User: The target, a ribonuclease P protein component from Candidatus Staskawiczbacteria, is: MLPKINRLTKKKDFDAVFKRGETIKNDFLVCKSMGNHLPEGRFGFIVSKKVSSKATQRNKIKRRLRDAAFYELKNLKKPADVVIIALPQINKKEFLEIQAAIAKFFKKI

The starting nanobody is: EVQLVESGGGLVQTGGSLRLSCTASGSLSGFFILGWYRQVPGTQYELVAGINSGGGAYYEDSVKGRFTISRDNAKNTLYLQMNSLKPEDTGMYYCAGFLEGSRPSSWGQGTQVTVSS

Co-folded model of the target and the binder:
Amino acid sequence: MLPKINRLTKKKDFDAVFKRGETIKNDFLVCKSMGNHLPEGRFGFIVSKKVSSKATQRNKIKRRLRDAAFYELKNLKKPADVVIIALPQINKKEFLEIQAAIAKFFKKI
Amino acid sequence: EVQLVESGGGLVQTGGSLRLSCTASGSLSGFFILGWYRQVPGTQYELVAGINSGGGAYYEDSVKGRFTISRDNAKNTLYLQMNSLKPEDTGMYYCAGFLEGSRPSSWGQGTQVTVSS
Repeated sequence: MLPKINRLTKKKDFDAVFKRGETIKNDFLVCKSMGNHLPEGRFGFIVSKKVSSKATQRNKIKRRLRDAAFYELKNLKKPADVVIIALPQINKKEFLEIQAAIAKFFKKI
Repeated sequence: EVQLVESGGGLVQTGGSLRLSCTASGSLSGFFILGWYRQVPGTQYELVAGINSGGGAYYEDSVKGRFTISRDNAKNTLYLQMNSLKPEDTGMYYCAGFLEGSRPSSWGQGTQVTVSS
């Protein structure tokens, strides 16, 4: 799992990103982000039943998103609170496509 | 901790070719994902090509059809064949290996590729 310092866990922090954050998206991911005043980026991941009715599949997708975000931390030059939301098309994507998309999103933050 | 060492960089003219190698100090087959990144100093890293454990490859759009990623597990070596090189391919090229479960990635020190016009 992500290190504790990289976890976005509190509801109020999630809500702030949704309300005031900037949005970047493609056909399988929505990335909402908001600058923070912390030493590190913090990440949350949302995979709804619209993506899959199976909890095991949703958890698998969430783990892939966490790993991809962790692998691409070096491309996040400014600390930010980031929420990554899966869209149904993610079921058609290989892990490397997910990782590459997250890298591109992090470069734009 | 597996160490990765890149080689094969150099100066080449536009239209030329280079083959980069990345040799692992341990088993290359343990990595979930292997990839090549490039960076112009002071900029962010670009994932140029990647390969999964099953051999499926990914290429950035700017290098598709020109670059080929491959691996030889018996030699613990990852390769990047770069053809039809352009000046915009200039950069420091890094080999990286990723383990499942958000574990620390392995990175080499990089090999410089310079493409002159």

Where do they meet?

Expert: The nanobody's framework and CDR loops cover a mostly helical site including target Tyr71, Phe95 and Leu96, while CDR3 reaches the target's N-terminus. Numbering is sequential along each chain, not by an antibody scheme. All structures and outcomes here are predictions, and real binding may differ.

User: What do G50H and S102Q do?

Expert: They are predicted to impair binding greatly, leaving no reliable pose. Binder Gly50 in CDR2 grazes target Leu96, while Ser102 in CDR3 hydrogen-bonds to target Asp67. Either larger replacement may crowd its site.

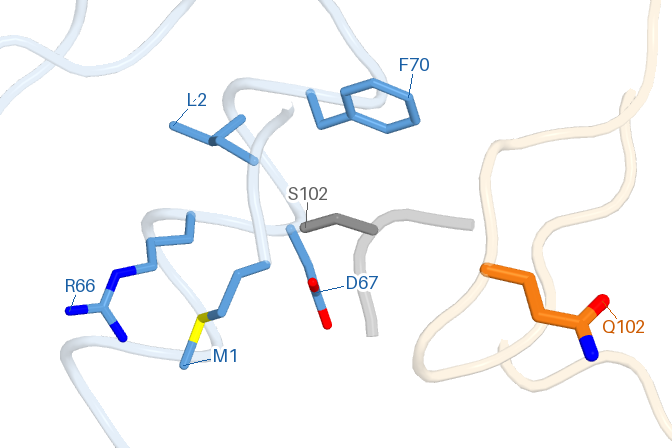
S102Q, overlaid on the earlier pose near target Met1, Asp67 and Phe70, with the old side chain gray, the new one orange and target residues blue. Throughout, dashed lines are the polar contacts of just the one model drawn; the description keeps to bonds found in a majority of the models.

User: And E100L with P104V?

Expert: Predicted binding is sharply reduced, and the placement is uncertain. These CDR3 residues only skim the target, Glu100 at Asp67 and Tyr71, Pro104 at Phe70. Losing a polar group or proline's rigidity could unsettle the loop.

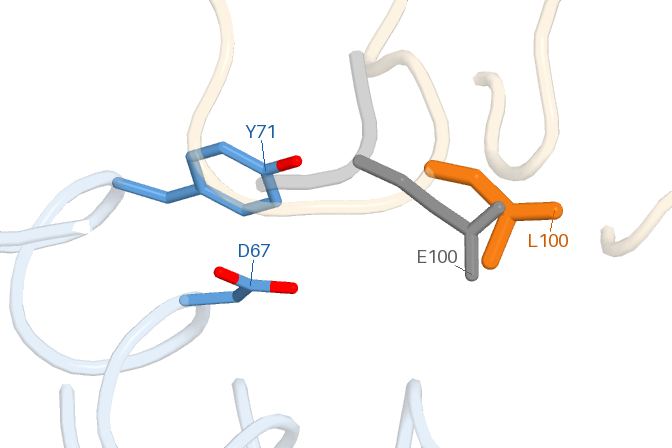
E100L beside target Asp67 and Tyr71.

User: What about N52S and F98Y?

Expert: By the model, this variant is far less likely to bind and has no dependable pose. Asn52 in CDR2 brushes target Leu96, and Phe98 in CDR3 rests against target Tyr71. An added hydroxyl might suit that aromatic contact poorly, though N52S could also be responsible.

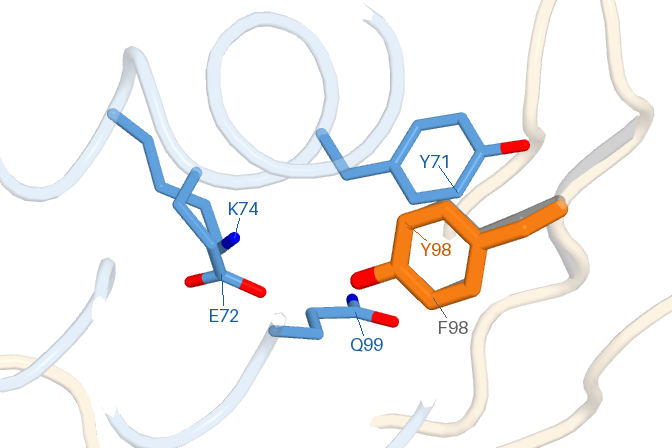
F98Y, overlaid on the earlier pose near target Tyr71, Glu72 and Gln99.

User: How do I33V and E100R fare?

Expert: Predicted binding is improved, making this the incumbent, the best design so far. The smaller Val33 in CDR1 still packs against target Phe95 and Leu96, and binder Phe32 gains target Tyr71. Arg100 only grazes Tyr71, but removes a negative charge near target Asp67. Either effect may outweigh the loss of CDR3's backbone hydrogen bonds to Asp67 and of binder Tyr37's contact with target Lys74.

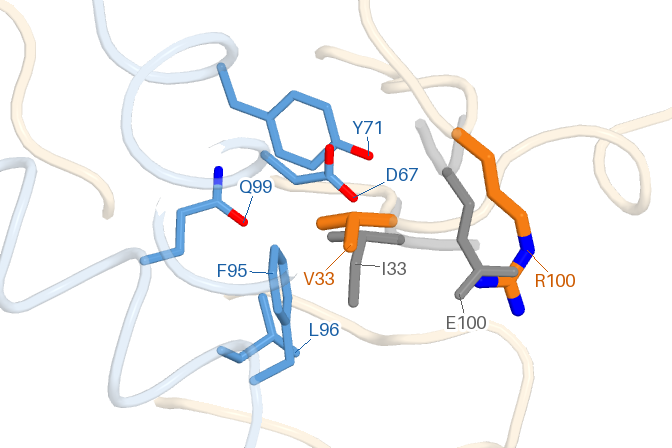
I33V and E100R with target Asp67, Tyr71, Phe95 and Leu96.

User: What happens with G50R and G101V?

Expert: Predicted binding falls steeply, with no trustworthy pose. Binder Gly101 in CDR3 lies close to target Met1, Asp67, Phe70 and Tyr71. Both glycines may occupy spaces too tight for these side chains.

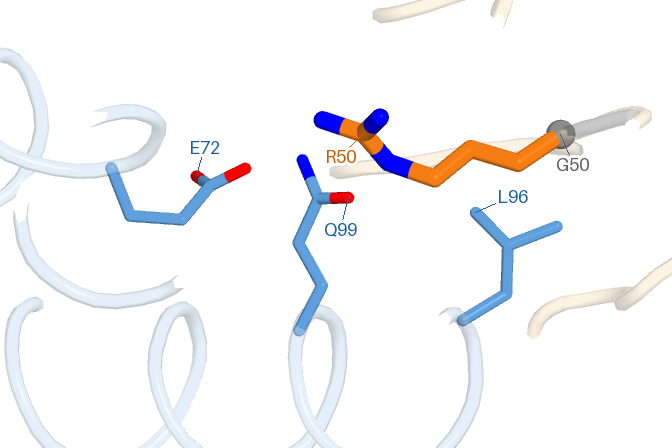
G50R, overlaid on the earlier pose near target Glu72, Leu96 and Gln99.

User: And F32E with G101A?

Expert: The pair is predicted to impair binding severely, and no clear pose emerges. Glutamate puts a charge where binder Phe32 meets the rings of target Tyr71 and Phe95, a plausible penalty. Alanine may also restrict the CDR3 backbone.

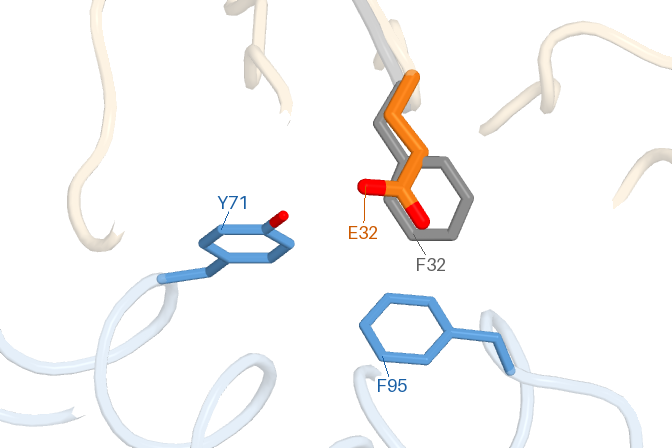
F32E, overlaid on the earlier pose near target Tyr71 and Phe95.

User: What about V33A, R100I and S102N together?

Expert: The model makes binding much less likely and cannot place the nanobody reliably. Alanine offers target Phe95 and Leu96 less surface than valine, isoleucine removes Arg100's charge, and asparagine may disrupt Ser102's hydrogen bonds to the backbone of target Met1 and Leu2. Their effects cannot be separated.

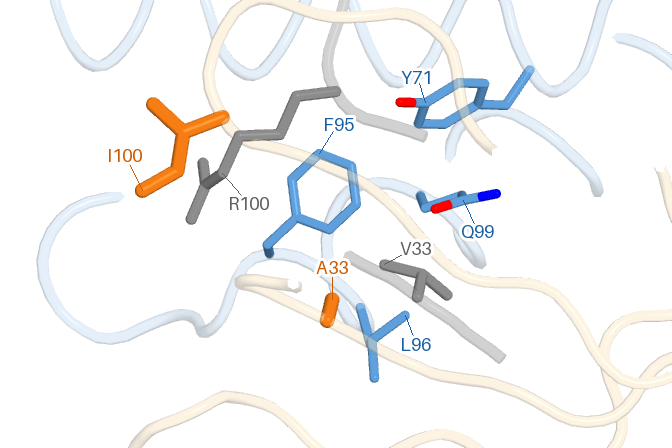
V33A and R100I near target Tyr71, Phe95 and Leu96.

User: What do L34M and G56S do?

Expert: They are predicted to improve binding and join the incumbent. Position 34 in CDR1 has no lasting target contact either way, and Ser56 in CDR2 brushes target Leu96 as glycine does. The benefit may be indirect, since binder Val33 now packs against target Tyr71 and binder Tyr37 regains target Lys74.

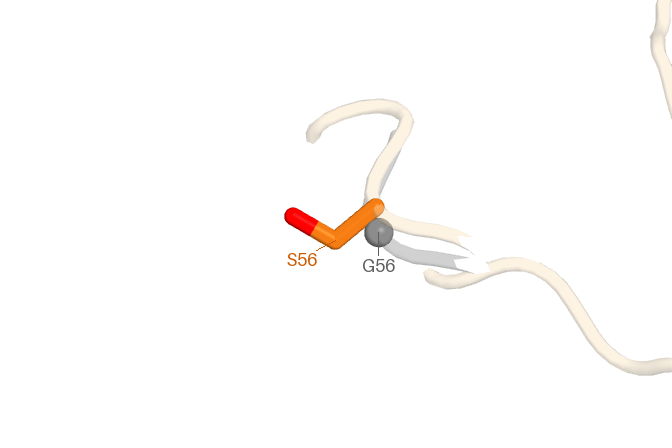
G56S, with no target residue near enough to draw.

User: How about F32Y and G101I?

Expert: Predicted binding is greatly reduced, with the pose in doubt. Tyrosine keeps the ring that meets target Tyr71 and Phe95, adding only a hydroxyl. Isoleucine near target Met1, Asp67 and Phe70 seems the likelier culprit, as every Gly101 replacement so far accompanies a large drop.

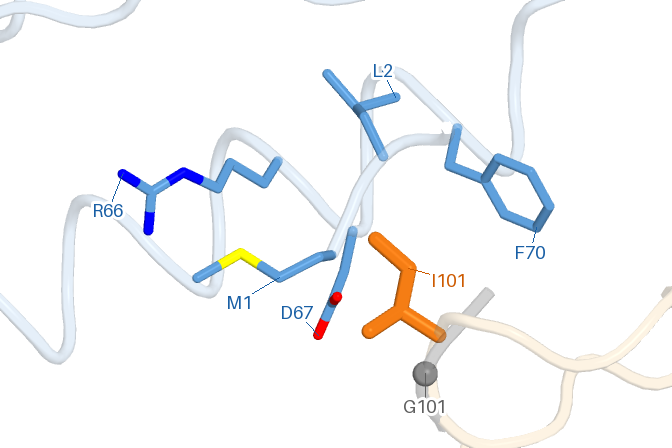
G101I near target Met1, Asp67 and Phe70.

User: And N52H with S102G?

Expert: Predicted binding is essentially unchanged, so the incumbent stays. Binder His52 sits more fully against target Leu96, while Gly102 gives up serine's hydrogen bond to target Met1 and its packing on Pro3 and Phe70. Binder Gln44 gains packing on target Asn75, but the Tyr71 and Lys74 contacts just acquired disappear. Gains and losses may cancel.

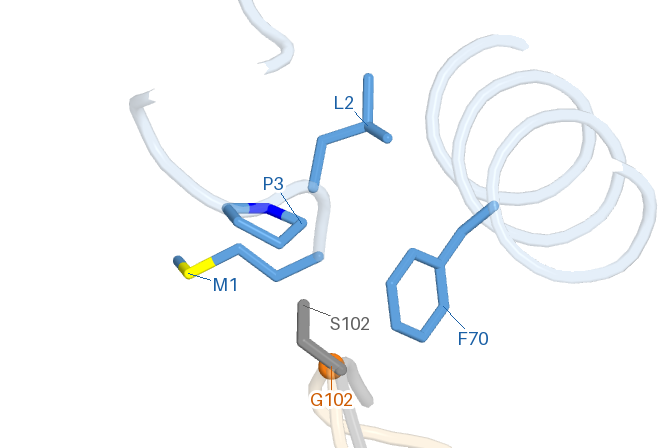
S102G beside target Met1, Pro3 and Phe70.

User: What comes of G50Y and R100N?

Expert: This variant is far less likely to bind, by the model, and lacks a credible pose. Losing binder Arg100 costs a charge and a glancing contact with target Tyr71. Bulk at position 50, beside target Leu96, is a recurring suspect, though never changed alone.

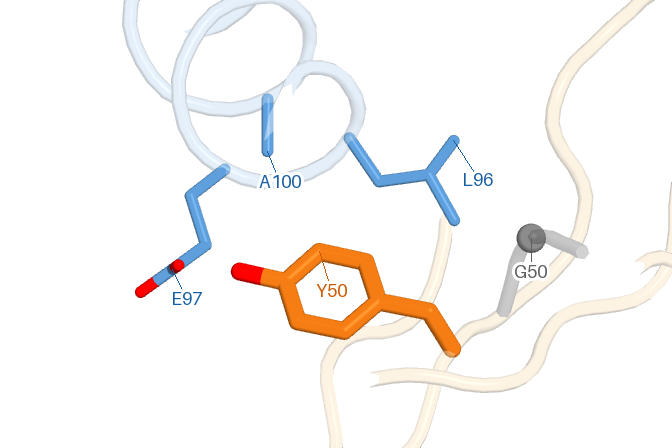
G50Y near target Leu96, Glu97 and Ala100.

User: What about Y58I and S102M?

Expert: Predicted binding drops heavily, and the placement is unreliable. Tyr58 in CDR2 spans target Leu96, Glu97 and Ala100, a surface isoleucine probably cannot cover. Methionine lacks serine's hydroxyl and may crowd the target's N-terminus.

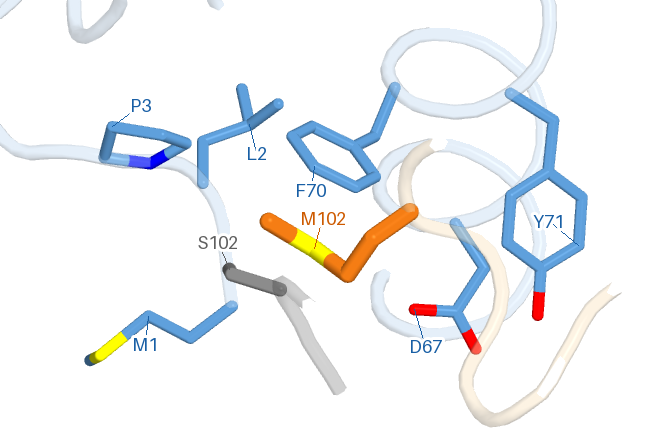
S102M, overlaid on the earlier pose near target Met1, Pro3 and Phe70.

User: How do N52T, A57T and L99K fare?

Expert: Together they are predicted to improve binding and give a new incumbent. In CDR2, Thr52 packs against target Leu96, which asparagine only brushes, and Thr57 newly grazes it, although Tyr58 loses target Glu97. Lys99 in CDR3 keeps leucine's hydrogen bond to target Tyr71, which uses the binder's backbone. Threonine's methyl groups may suit Leu96, but no single change can take the credit.

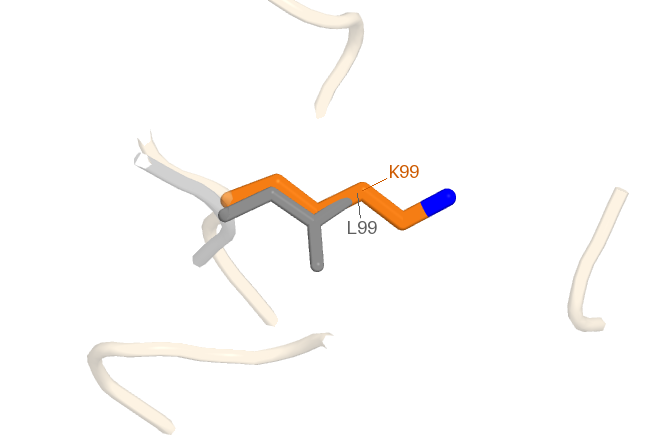
L99K, with no target residue near enough to draw.

User: And L28I with R103I?

Expert: Predicted binding stays about level, and neither change is kept. Position 28 in CDR1 makes no persistent target contact, and position 103 in CDR3 merely skims target Phe70 with either side chain, so both seem peripheral.

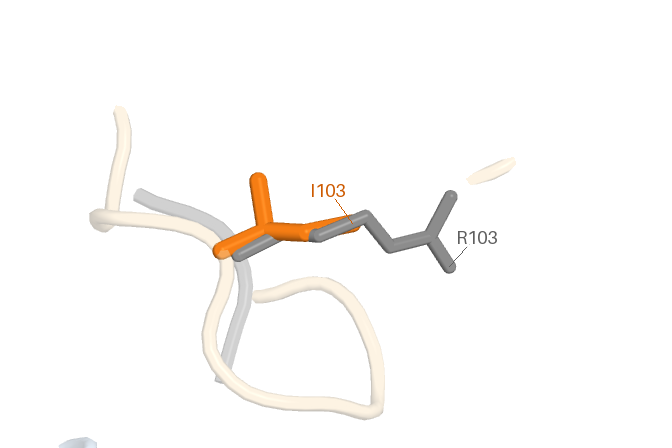
R103I, with no target residue near enough to draw.

User: What if R103I comes with S102G?

Expert: Predicted binding is virtually unchanged, and the incumbent holds. Binder Ile103 still skims target Phe70, while Gly102 loses the hydrogen bond to target Met1 and the packing on Pro3. Those contacts appear dispensable, so smallness may matter more at position 102.

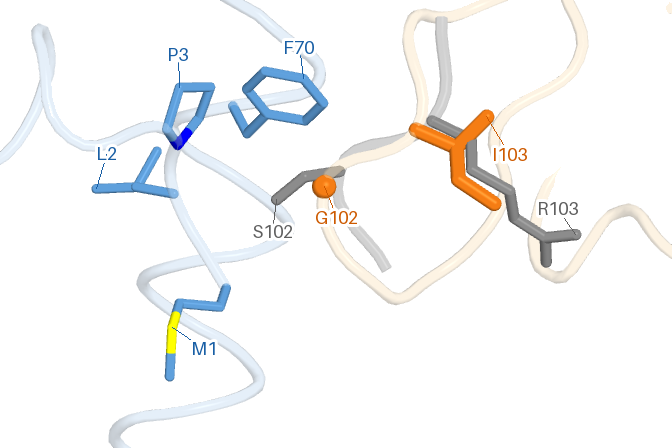
S102G and R103I near target Met1, Pro3 and Phe70.

User: And S102G with S105G?

Expert: This pair is predicted to impair binding and is set aside. Binder Gly102 loses the same contacts, while position 105 has no stable target contact either way. Because S102G is tolerated in other pairings, the extra glycine may make CDR3 too flexible, though the contacts do not explain the drop.

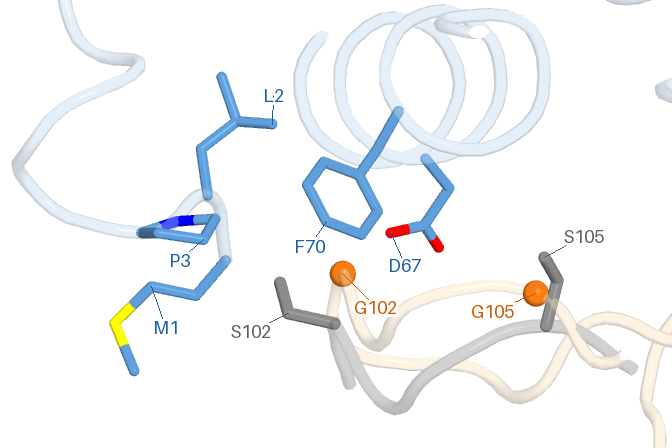
S102G and S105G near target Met1, Pro3, Asp67 and Phe70.

User: Which design is best overall, and what does this target want?

Expert: The best carries I33V, L34M, N52T, G56S, A57T, L99K and E100R: EVQLVESGGGLVQTGGSLRLSCTASGSLSGFFVMGWYRQVPGTQYELVAGITSGGSTYYEDSVKGRFTISRDNAKNTLYLQMNSLKPEDTGMYYCAGFKRGSRPSSWGQGTQVTVSS

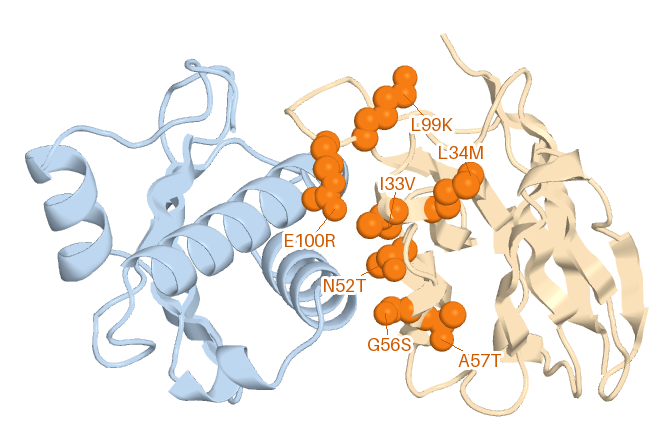
The final complex, with the target pale blue, the binder pale orange and side chains that differ from the start as orange spheres.

Its predicted binding is much improved over the start, and its interface is modelled with confidence.

The predictions favor aromatic binder residues at 32 and 98 against target Tyr71, a compact hydrophobe at 33 against Phe95 and Leu96, and Thr52 and Tyr58 over Leu96. Binder position 99 hydrogen-bonds to Tyr71 through its backbone.

The framework, never varied here, supplies further anchors. Binder Tyr37 hydrogen-bonds to target Glu72 and Gln99, Gln44 and Tyr45 to target Asn75, and Glu60 forms a salt bridge with target Lys104. Binder Tyr45 and Trp107 pack against target Lys74, and Leu47 against target Ala100.

With the caveat that changes always come in combination, the predictions also favor keeping binder Gly50, Gly101, Arg100 and Ser105, with a small residue at 102. They argue against bulk at 50, 101 or 102, and against stripping rings from the hydrophobic contacts.